The target is an isochorismatase-like domain-containing protein from Candidatus Methanomassiliicoccus intestinalis.

Target sequence: MIDIPDKNERKLALVVVDVQKKFSVDVPFERQIENINRAARMFREADRPVIFVKYLGNSHGHPDMGPEGDEYFEGIVTDSSDITVYKRHMNSFRETELADVIKKSGCDNILIAGMITQYCVMSTYFAAFDNGLIPFLMEDAIISNDEKMNTAAEQLCKTYNFEEVKENLEKVKI

Starting nanobody, numbered sequentially along the chain: QVQLQESGGGLVQAGGSLRLSCAASGSDIENSIVGWYRQAPGKQREFVAISFMEYTYYAGSVKGRFTISRDNAKNTVYLQMNSLEPEDTAVYYCNVRQSKKDYWGQGTQVTVSA

Computed backbone of the complex, before any changes:
């Protein structure tokens, strides 16, 4: 069985899932976007990987939004050092190079943010174990049309807040 | 503290069906993440099926063949396994995540003969 490593041994990479215009929801999520940008900035400043996962699968259940729907929300701040992984399934590891990218970066644990909590976020969370990676959720950085999903996920799964992220980035070397 | 006991494993021919049960005690599982994982000899554990709130998640290799369900009144989780293949041969583990802690059963062996 896979053991959760001691917090001082967790080589975290940041994985931001599906922060794209076509997944917009009617619940305000500006705070989560701000928190995603803050987490990404912290990881970049520590020379730690920031990976954006972009869904480019078929429009199963999604409207015909064209290429604009695939773009990140305008509030998302990216950097040239960021890594982009493209996926066609809810599970970000399925038929992608995500696991390889994380491991080649020297990381063995992932901090997940993005949307939609009950779909791609949790699918990716559960699939991480199969890929030899230990997942955590970033507090206040997961987005759903149903806020109860965010609350439940954060209550039941292991999470990081910003103070814990700061400690990891300062103490754990890659 | 949650204690889990799996049952329903065994030997079955390819194409057959089995139903696994996982009885939980020590706490109610209604507001928990519950699931099934499996491990074949010499391989890493892989998730099979997970239930979170009203949503279910399946490994690609079992989707359409396996169904997770639960009966909160009996504090029990089920895995219905249909169209079994020899590659499904593994020890199957019940998992409950509650209050950020993982609880595991002892496992039940499923063997699918060609």
């Amino acid at each position: 069985m896979i053991d959760i490593p001691d917090k001082n041994e967790r080589k975290l990479a940041l994985v931001v899932v599906d922060v794209q215009k076509k997944f917009s929801v009617d619940v305000p999520f500006e705070r989560q976007i701000e928190n995603i940008n803050r987490a990404a900035r912290m990881f970049r400043e520590a020379d730690r990987p920031v990976i954006f996962v972009k869904y480019l699968g078929n429009s199963h259940g999604h409207p015909d939004m064209g290429p604009e729907g695939d773009e990140y929300f305008e509030g998302i701040v990216t950097d040239s050092s960021d890594i982009t992984v493209y996926k066609r399934h809810m599970n970000s590891f399925r038929e992608t190079e995500l696991a390889d990218v994380i491991k080649k970066s020297g990381c063995d644990n992932i901090l997940i943010a993005g949307m939609i909590t009950q779909y791609c976020v949790m699918s990716t969370y559960f699939a991480a174990f199969d890929n030899g990676l230990i997942p955590f959720l970033m507090e206040d950085a997961i987005i759903s049309n149903d806020e109860k999903m965010n609350t439940a996920a954060e209550q039941l799964c292991k999470t990081y807040n910003f103070e814990e992220v700061k400690e990891n980035l300062e103490k754990v070397k890659i | 503290q949650v204690q889990l006991q799996e049952s329903g494993g065994g030997l079955v021919q390819a194409g057959g069906s089995l139903r696994l049960s996982c009885a939980a005690s020590g706490s109610d599982i209604e507001n928990s993440i519950v699931g099934w994982y499996r491990q074949a000899p010499g391989k890493q554990r892989e998730f099979v099926a997970i239930s979170f709130m009203e949503y279910t998640y399946y490994a690609g290799s079992v989707k359409g063949r396996f169904t997770i369900s639960r009966d909160n009144a009996k504090n029990t989780v089920y895995l219905q396994m249909n169209s079994l293949e020899p590659e499904d041969t593994a020890v199957y583990y019940c998992n409950v995540r509650q209050s950020k802690k993982d609880y595991w059963g002892q496992g039940t062996q499923v063997t699918v003969s060609a």

Nothing here has been measured: all structures and effects on binding are computed predictions.

## Variant 1: A59R

Swapping in A59R gives a stronger predicted binder. In CDR2, A59 makes no steady contact, whereas the longer, positively charged arginine forms a salt bridge with the target's D130, which probably explains the gain. A59R enters the parent sequence.

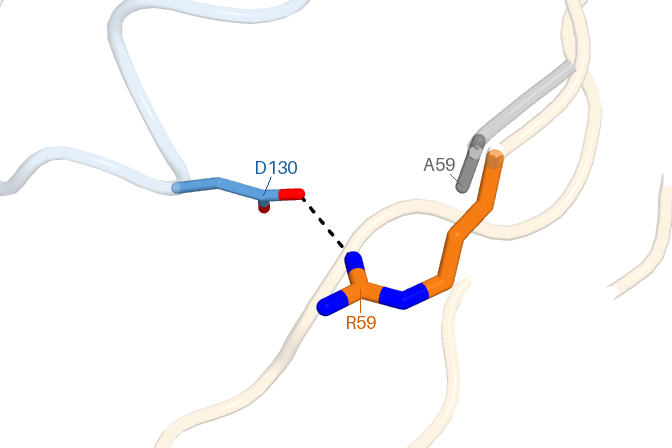
A59R beside D130, with the old side chain gray, the new one orange and target residues blue. Dashes in these pictures mark polar contacts in a single prediction; a bond that most other predictions lack is treated as absent in the text.

## Variant 2: I33L

With I33L applied, predicted binding is reduced. Both side chains at this CDR1 position rest against the target's F126 and L156, but backbone hydrogen bonds from binder F47 to target D130 and from binder K100 to target E154 disappear. Leucine's different branching may subtly reseat the binder. I33 stays.

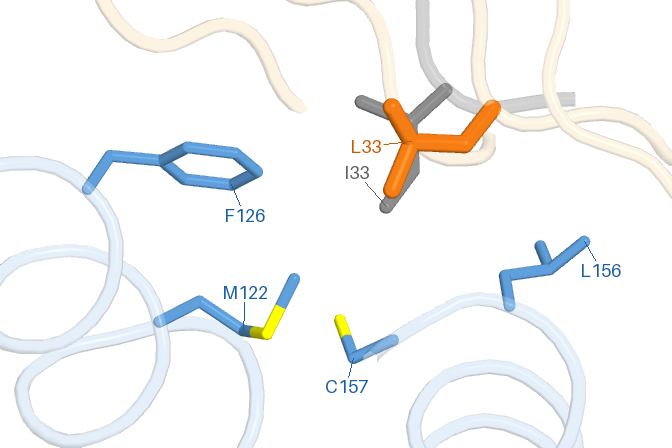
I33L near the target's M122, F126 and L156.

## Variant 3: I33N and I50M

Placing I33N and I50M on the binder sends predicted binding far below that of the parent sequence. Both isoleucines contact the target's F126, and the variant cannot be placed reliably. Polar asparagine may suit this hydrophobic surface poorly, although the more flexible methionine could also contribute.

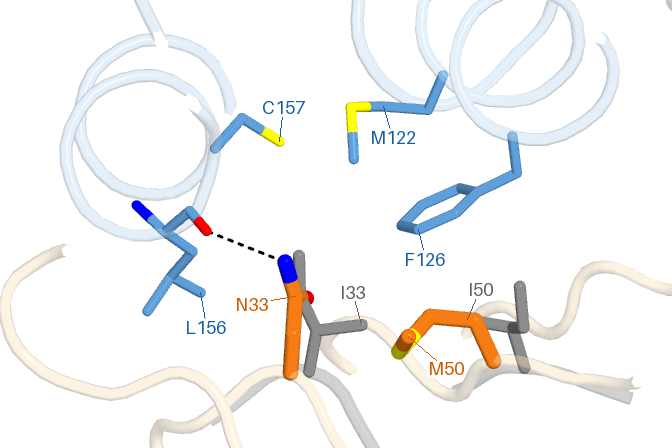
I33N and I50M near the target's F126 and L156.

## Variant 4: M53F and R97I

The M53F and R97I variant is predicted to bind better than the parent sequence. F53 keeps methionine's contacts with the target's M149 and A152, and neighbouring binder F52 now also reaches M149. In CDR3, I97 gives up arginine's hydrogen bond to target Y125 and only grazes L156. Improved aromatic packing is plausible, but neither substitution is isolated. Both are carried forward.

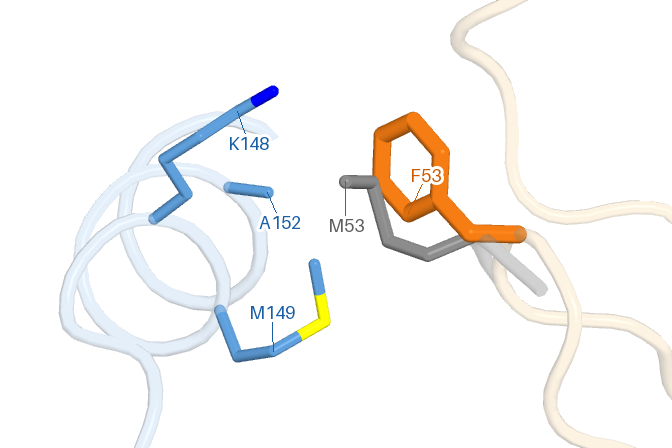
M53F beside the target's K148, M149 and A152.

## Variant 5: I33Y and I50A

Once I33Y and I50A are introduced, the modelled interaction weakens sharply. Both positions still touch the target's F126, and Y33 still meets L156, but binder F52 loses target M122 and the backbone hydrogen bond to D130 moves from binder F47 to G60. Enlarging one side chain while shrinking the other apparently fails to reproduce the isoleucines' fit.

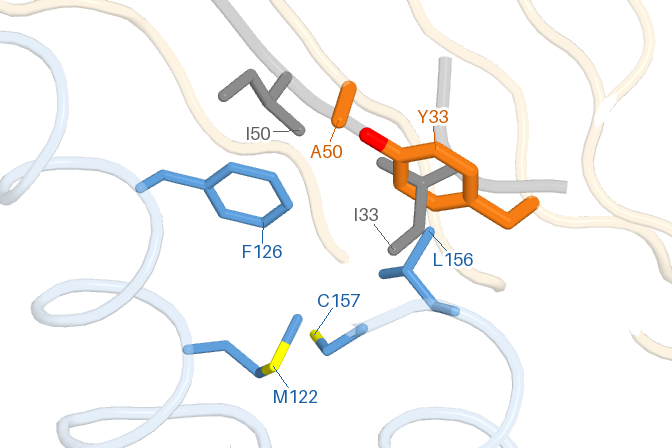
I33Y and I50A near the target's M122, F126 and L156.

## Variant 6: I50F and R59N

The pairing of I50F and R59N marks a predicted regression from the parent sequence. F50 retains isoleucine's contact with the target's F126, while neutral N59 replaces the salt bridge to D130 with a hydrogen bond. Losing the charge pair is a likely cost, though the bulkier ring may share responsibility.

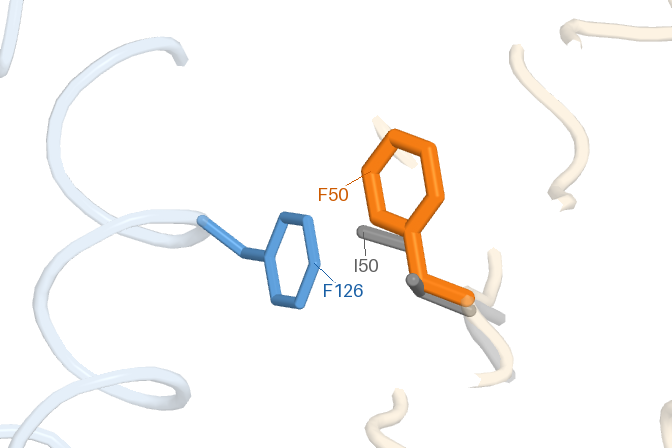
I50F beside the target's F126.

## Variant 7: S32R and I97H

With S32R and I97H swapped in, the binder is expected to be much weaker. S32 and I97 only brush the target's L156, yet the variant has no dependable modelled position. Such light contacts do not explain so large a loss, although large polar groups may be hard to accommodate beside leucine.

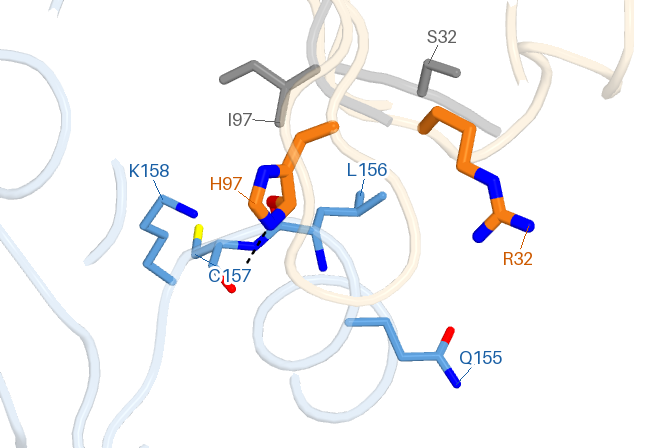
S32R and I97H near the target's Q155, L156 and C157.

## Variant 8: Y55L and K100E

Applying Y55L and K100E enhances predicted binding, and the binder shifts. L55 keeps tyrosine's contacts with the target's Q118 and Y119 but releases M149. K100 hydrogen-bonds to the target backbone at E154 and L156 through K158, whereas E100 simply lies against Q155.

Elsewhere, binder I33 trades target F126 for A152, and framework residues Y37 and Q44 reach the target's I2 and P5. The new seating may outweigh the lost hydrogen bonds, but the substitutions cannot be credited separately. Both join the parent sequence.

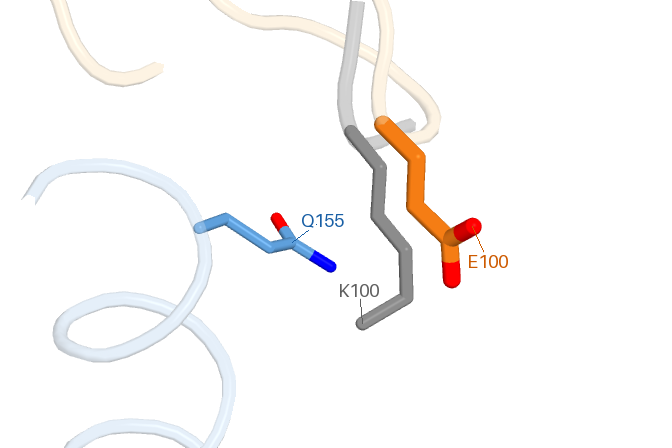
K100E beside the target's Q155, with the old binder laid onto the new pose.

## Variant 9: D102V

D102V on the binder lowers predicted binding steeply. D102 touches the target's N-terminal M1 and hydrogen-bonds to its backbone. Valine's side chain cannot form that bond, and it lies against A152, Q155 and L156 in a different binding arrangement. This suggests that the aspartate helps fix the binder's orientation.

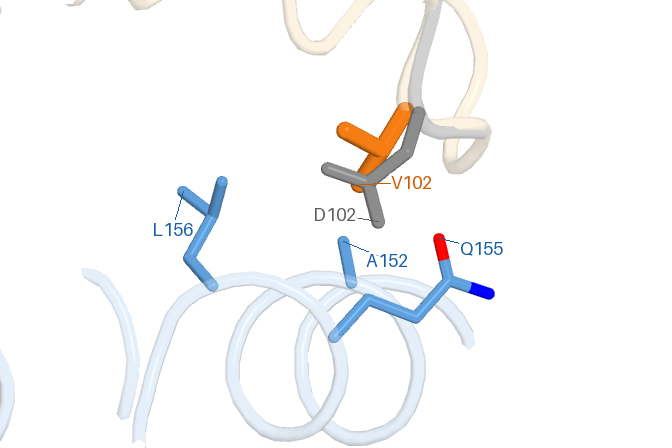
D102V with the target's A152, Q155 and L156, the old binder being laid onto the new pose.

## Variant 10: R59M

The R59M variant is predicted to bind far worse than the parent sequence. R59 now only skims the target's F129 and D130, and M59 skims D130 alone. Binder F47 and I50 also lose target I2. Positive charge near D130 may still matter without a steady salt bridge, but the local contacts hardly account for the size of the drop.

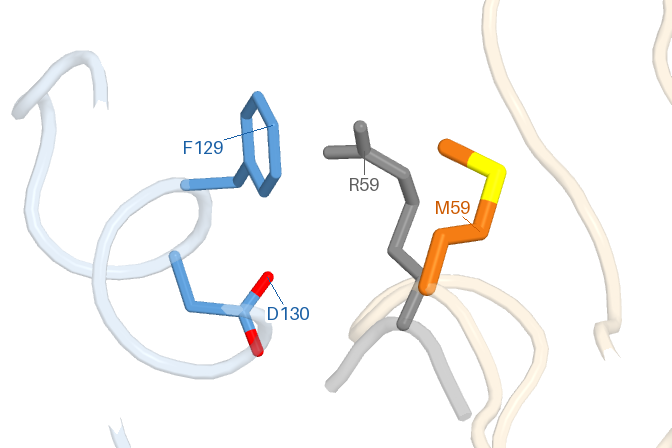
R59M beside the target's F129 and D130.

## Variant 11: Y57V and R59H

After Y57V and R59H are introduced, the predicted interaction becomes much weaker, with no trustworthy arrangement of the complex. Y57 hydrogen-bonds to the backbone of target Q118 and lies against M122 and F126. Valine has neither the hydroxyl nor the reach, and histidine largely removes the positive charge near D130. Either loss could matter.

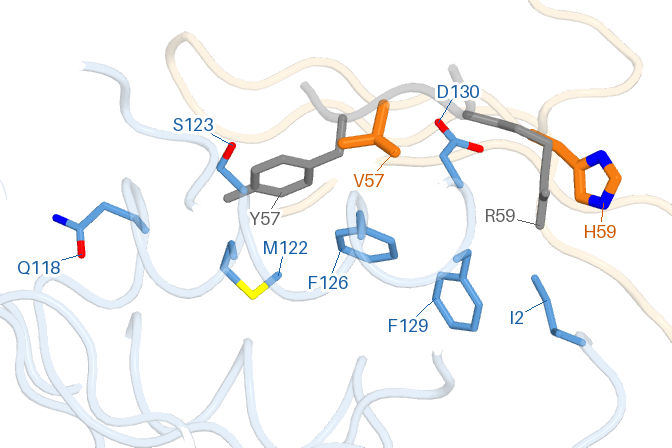
Y57V and R59H near the target's Q118, M122, F126 and D130.

## Variant 12: F53G

F53G represents a large predicted step back from the parent sequence. The phenylalanine covers the target's K148, M149 and A152, while glycine makes only faint contact with M149. Binder L55 also loses target Q118. Position 53 appears to need hydrophobic bulk against this helix, and glycine may additionally loosen CDR2.

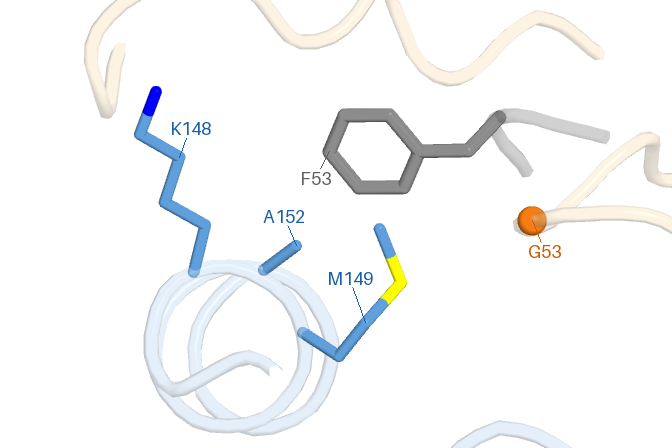
F53G beside the target's K148, M149 and A152.

## Variant 13: F52R and L55I

Swapping in F52R and L55I leaves a far weaker predicted binder, whose placement is uncertain. F52 sits among the target's M122, M149, A152, A153 and L156, and L55 meets Q118 and Y119. Burying a charge in that nonpolar patch seems the likelier problem, although the conservative L55I is not tested alone.

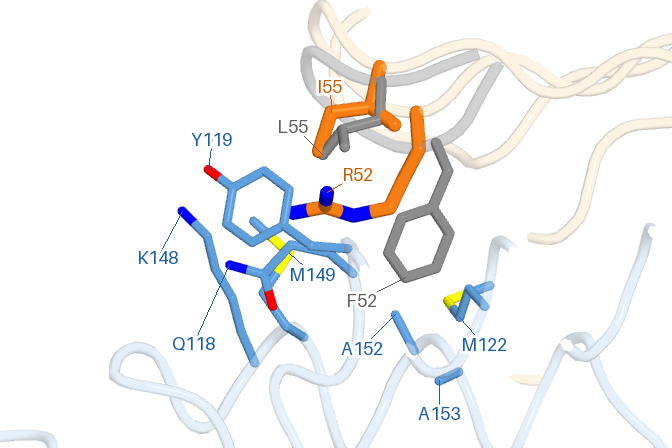
F52R and L55I near the target's Y119, M122, M149 and A152, with the variant laid onto the earlier pose.

## Variant 14: F53Y and Y57G

With F53Y and Y57G applied, predicted binding is greatly reduced and no convincing complex emerges. F53Y adds a hydroxyl to the ring beside the target's K148, M149 and A152. Y57G removes the whole side chain that meets Q118, M122 and F126, and is probably the more disruptive substitution.

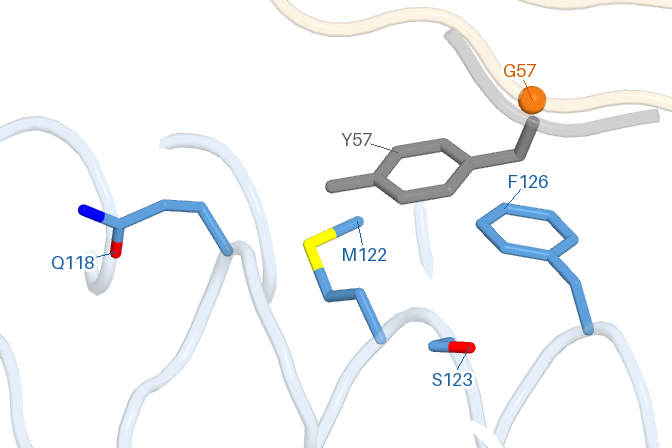
Y57G near the target's Q118, M122 and F126, with the variant laid onto the earlier pose.

## Variant 15: F52D and Y57T

F52D and Y57T together bring predicted binding far below the parent's level, leaving the binder's position unresolved. Both original rings contact the target's M122. Aspartate introduces a charge into nonpolar surroundings, and threonine is probably too short to replace tyrosine's hydrogen bond to target Q118.

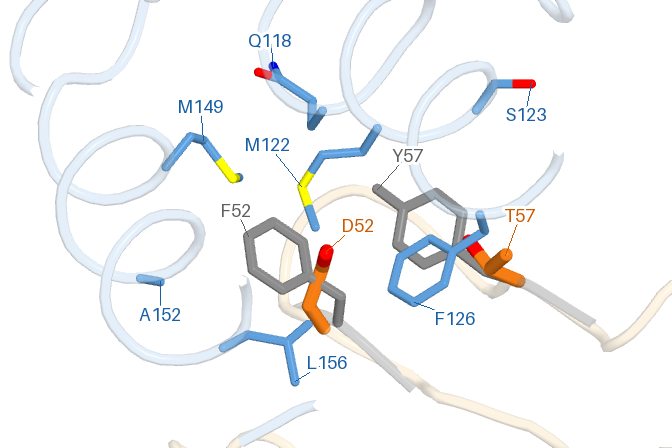
F52D and Y57T near the target's Q118, M122 and L156, with the variant laid onto the earlier pose.

## Variant 16: I50F and Y57H

The I50F and Y57H variant is a much worse predicted binder than the parent sequence and cannot be docked with confidence. I50 now fits among the target's I2, F126 and L156, where phenylalanine may be crowded. Histidine keeps a ring at position 57 but may fall short of target Q118.

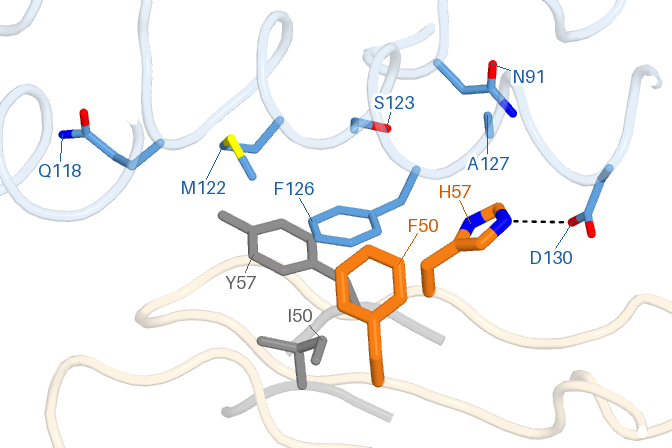
I50F and Y57H near the target's Q118, M122 and F126.

## Variant 17: I33V and Y57H

Once I33V and Y57H are introduced, the modelled interaction weakens severely, again without a reliable placement. Valine shortens the side chain that meets the target's A152 and L156. Y57H is shared with the preceding variant, which points to the lost tyrosine contacts with target Q118, M122 and F126, without proving their role.

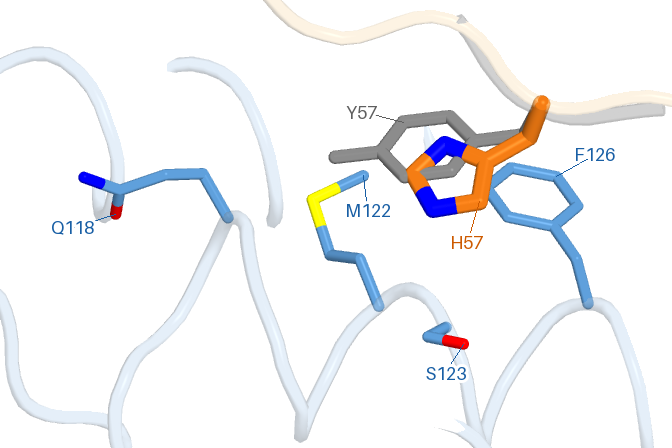
Y57H near the target's Q118, M122 and F126, with the variant laid onto the earlier pose.

## The resulting design

The best design is variant 8, carrying M53F, Y55L, A59R, R97I and K100E. It is predicted to bind far better than the starting nanobody, with a confidently modelled interface.

Final sequence: QVQLQESGGGLVQAGGSLRLSCAASGSDIENSIVGWYRQAPGKQREFVAISFFELTYYRGSVKGRFTISRDNAKNTVYLQMNSLEPEDTAVYYCNVIQSEKDYWGQGTQVTVSA

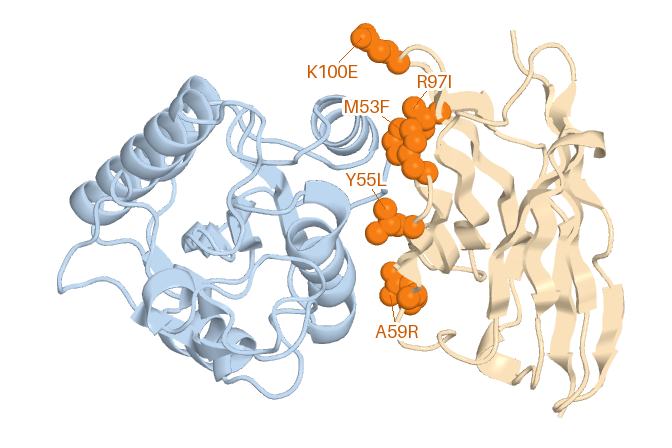
The final complex, with the target pale blue, the binder pale orange and side chains that differ from the start as orange spheres.

The predictions favor hydrophobic coverage of the target's helical surface around M122, F126, M149, A152 and L156. The binder supplies this through isoleucines at 33 and 50 and phenylalanines at 52 and 53. Tyrosine at 57 adds a hydrogen bond to the target's Q118 backbone, and every variant replacing it fares far worse, though always with a second substitution.

Around this core, the predictions favor arginine at 59 near the target's D130 and aspartate at 102 against its M1, with binder Y37, Q44, R45 and F47 engaging the target's N-terminal loop. L55, I97 and E100 suit the margins, although each arrives as half of a pair. The changes to avoid appear to be charged or polar groups in the hydrophobic core, reshaping the two isoleucines, stripping bulk from 53 or 57, and nonpolar replacements at 59 or 102.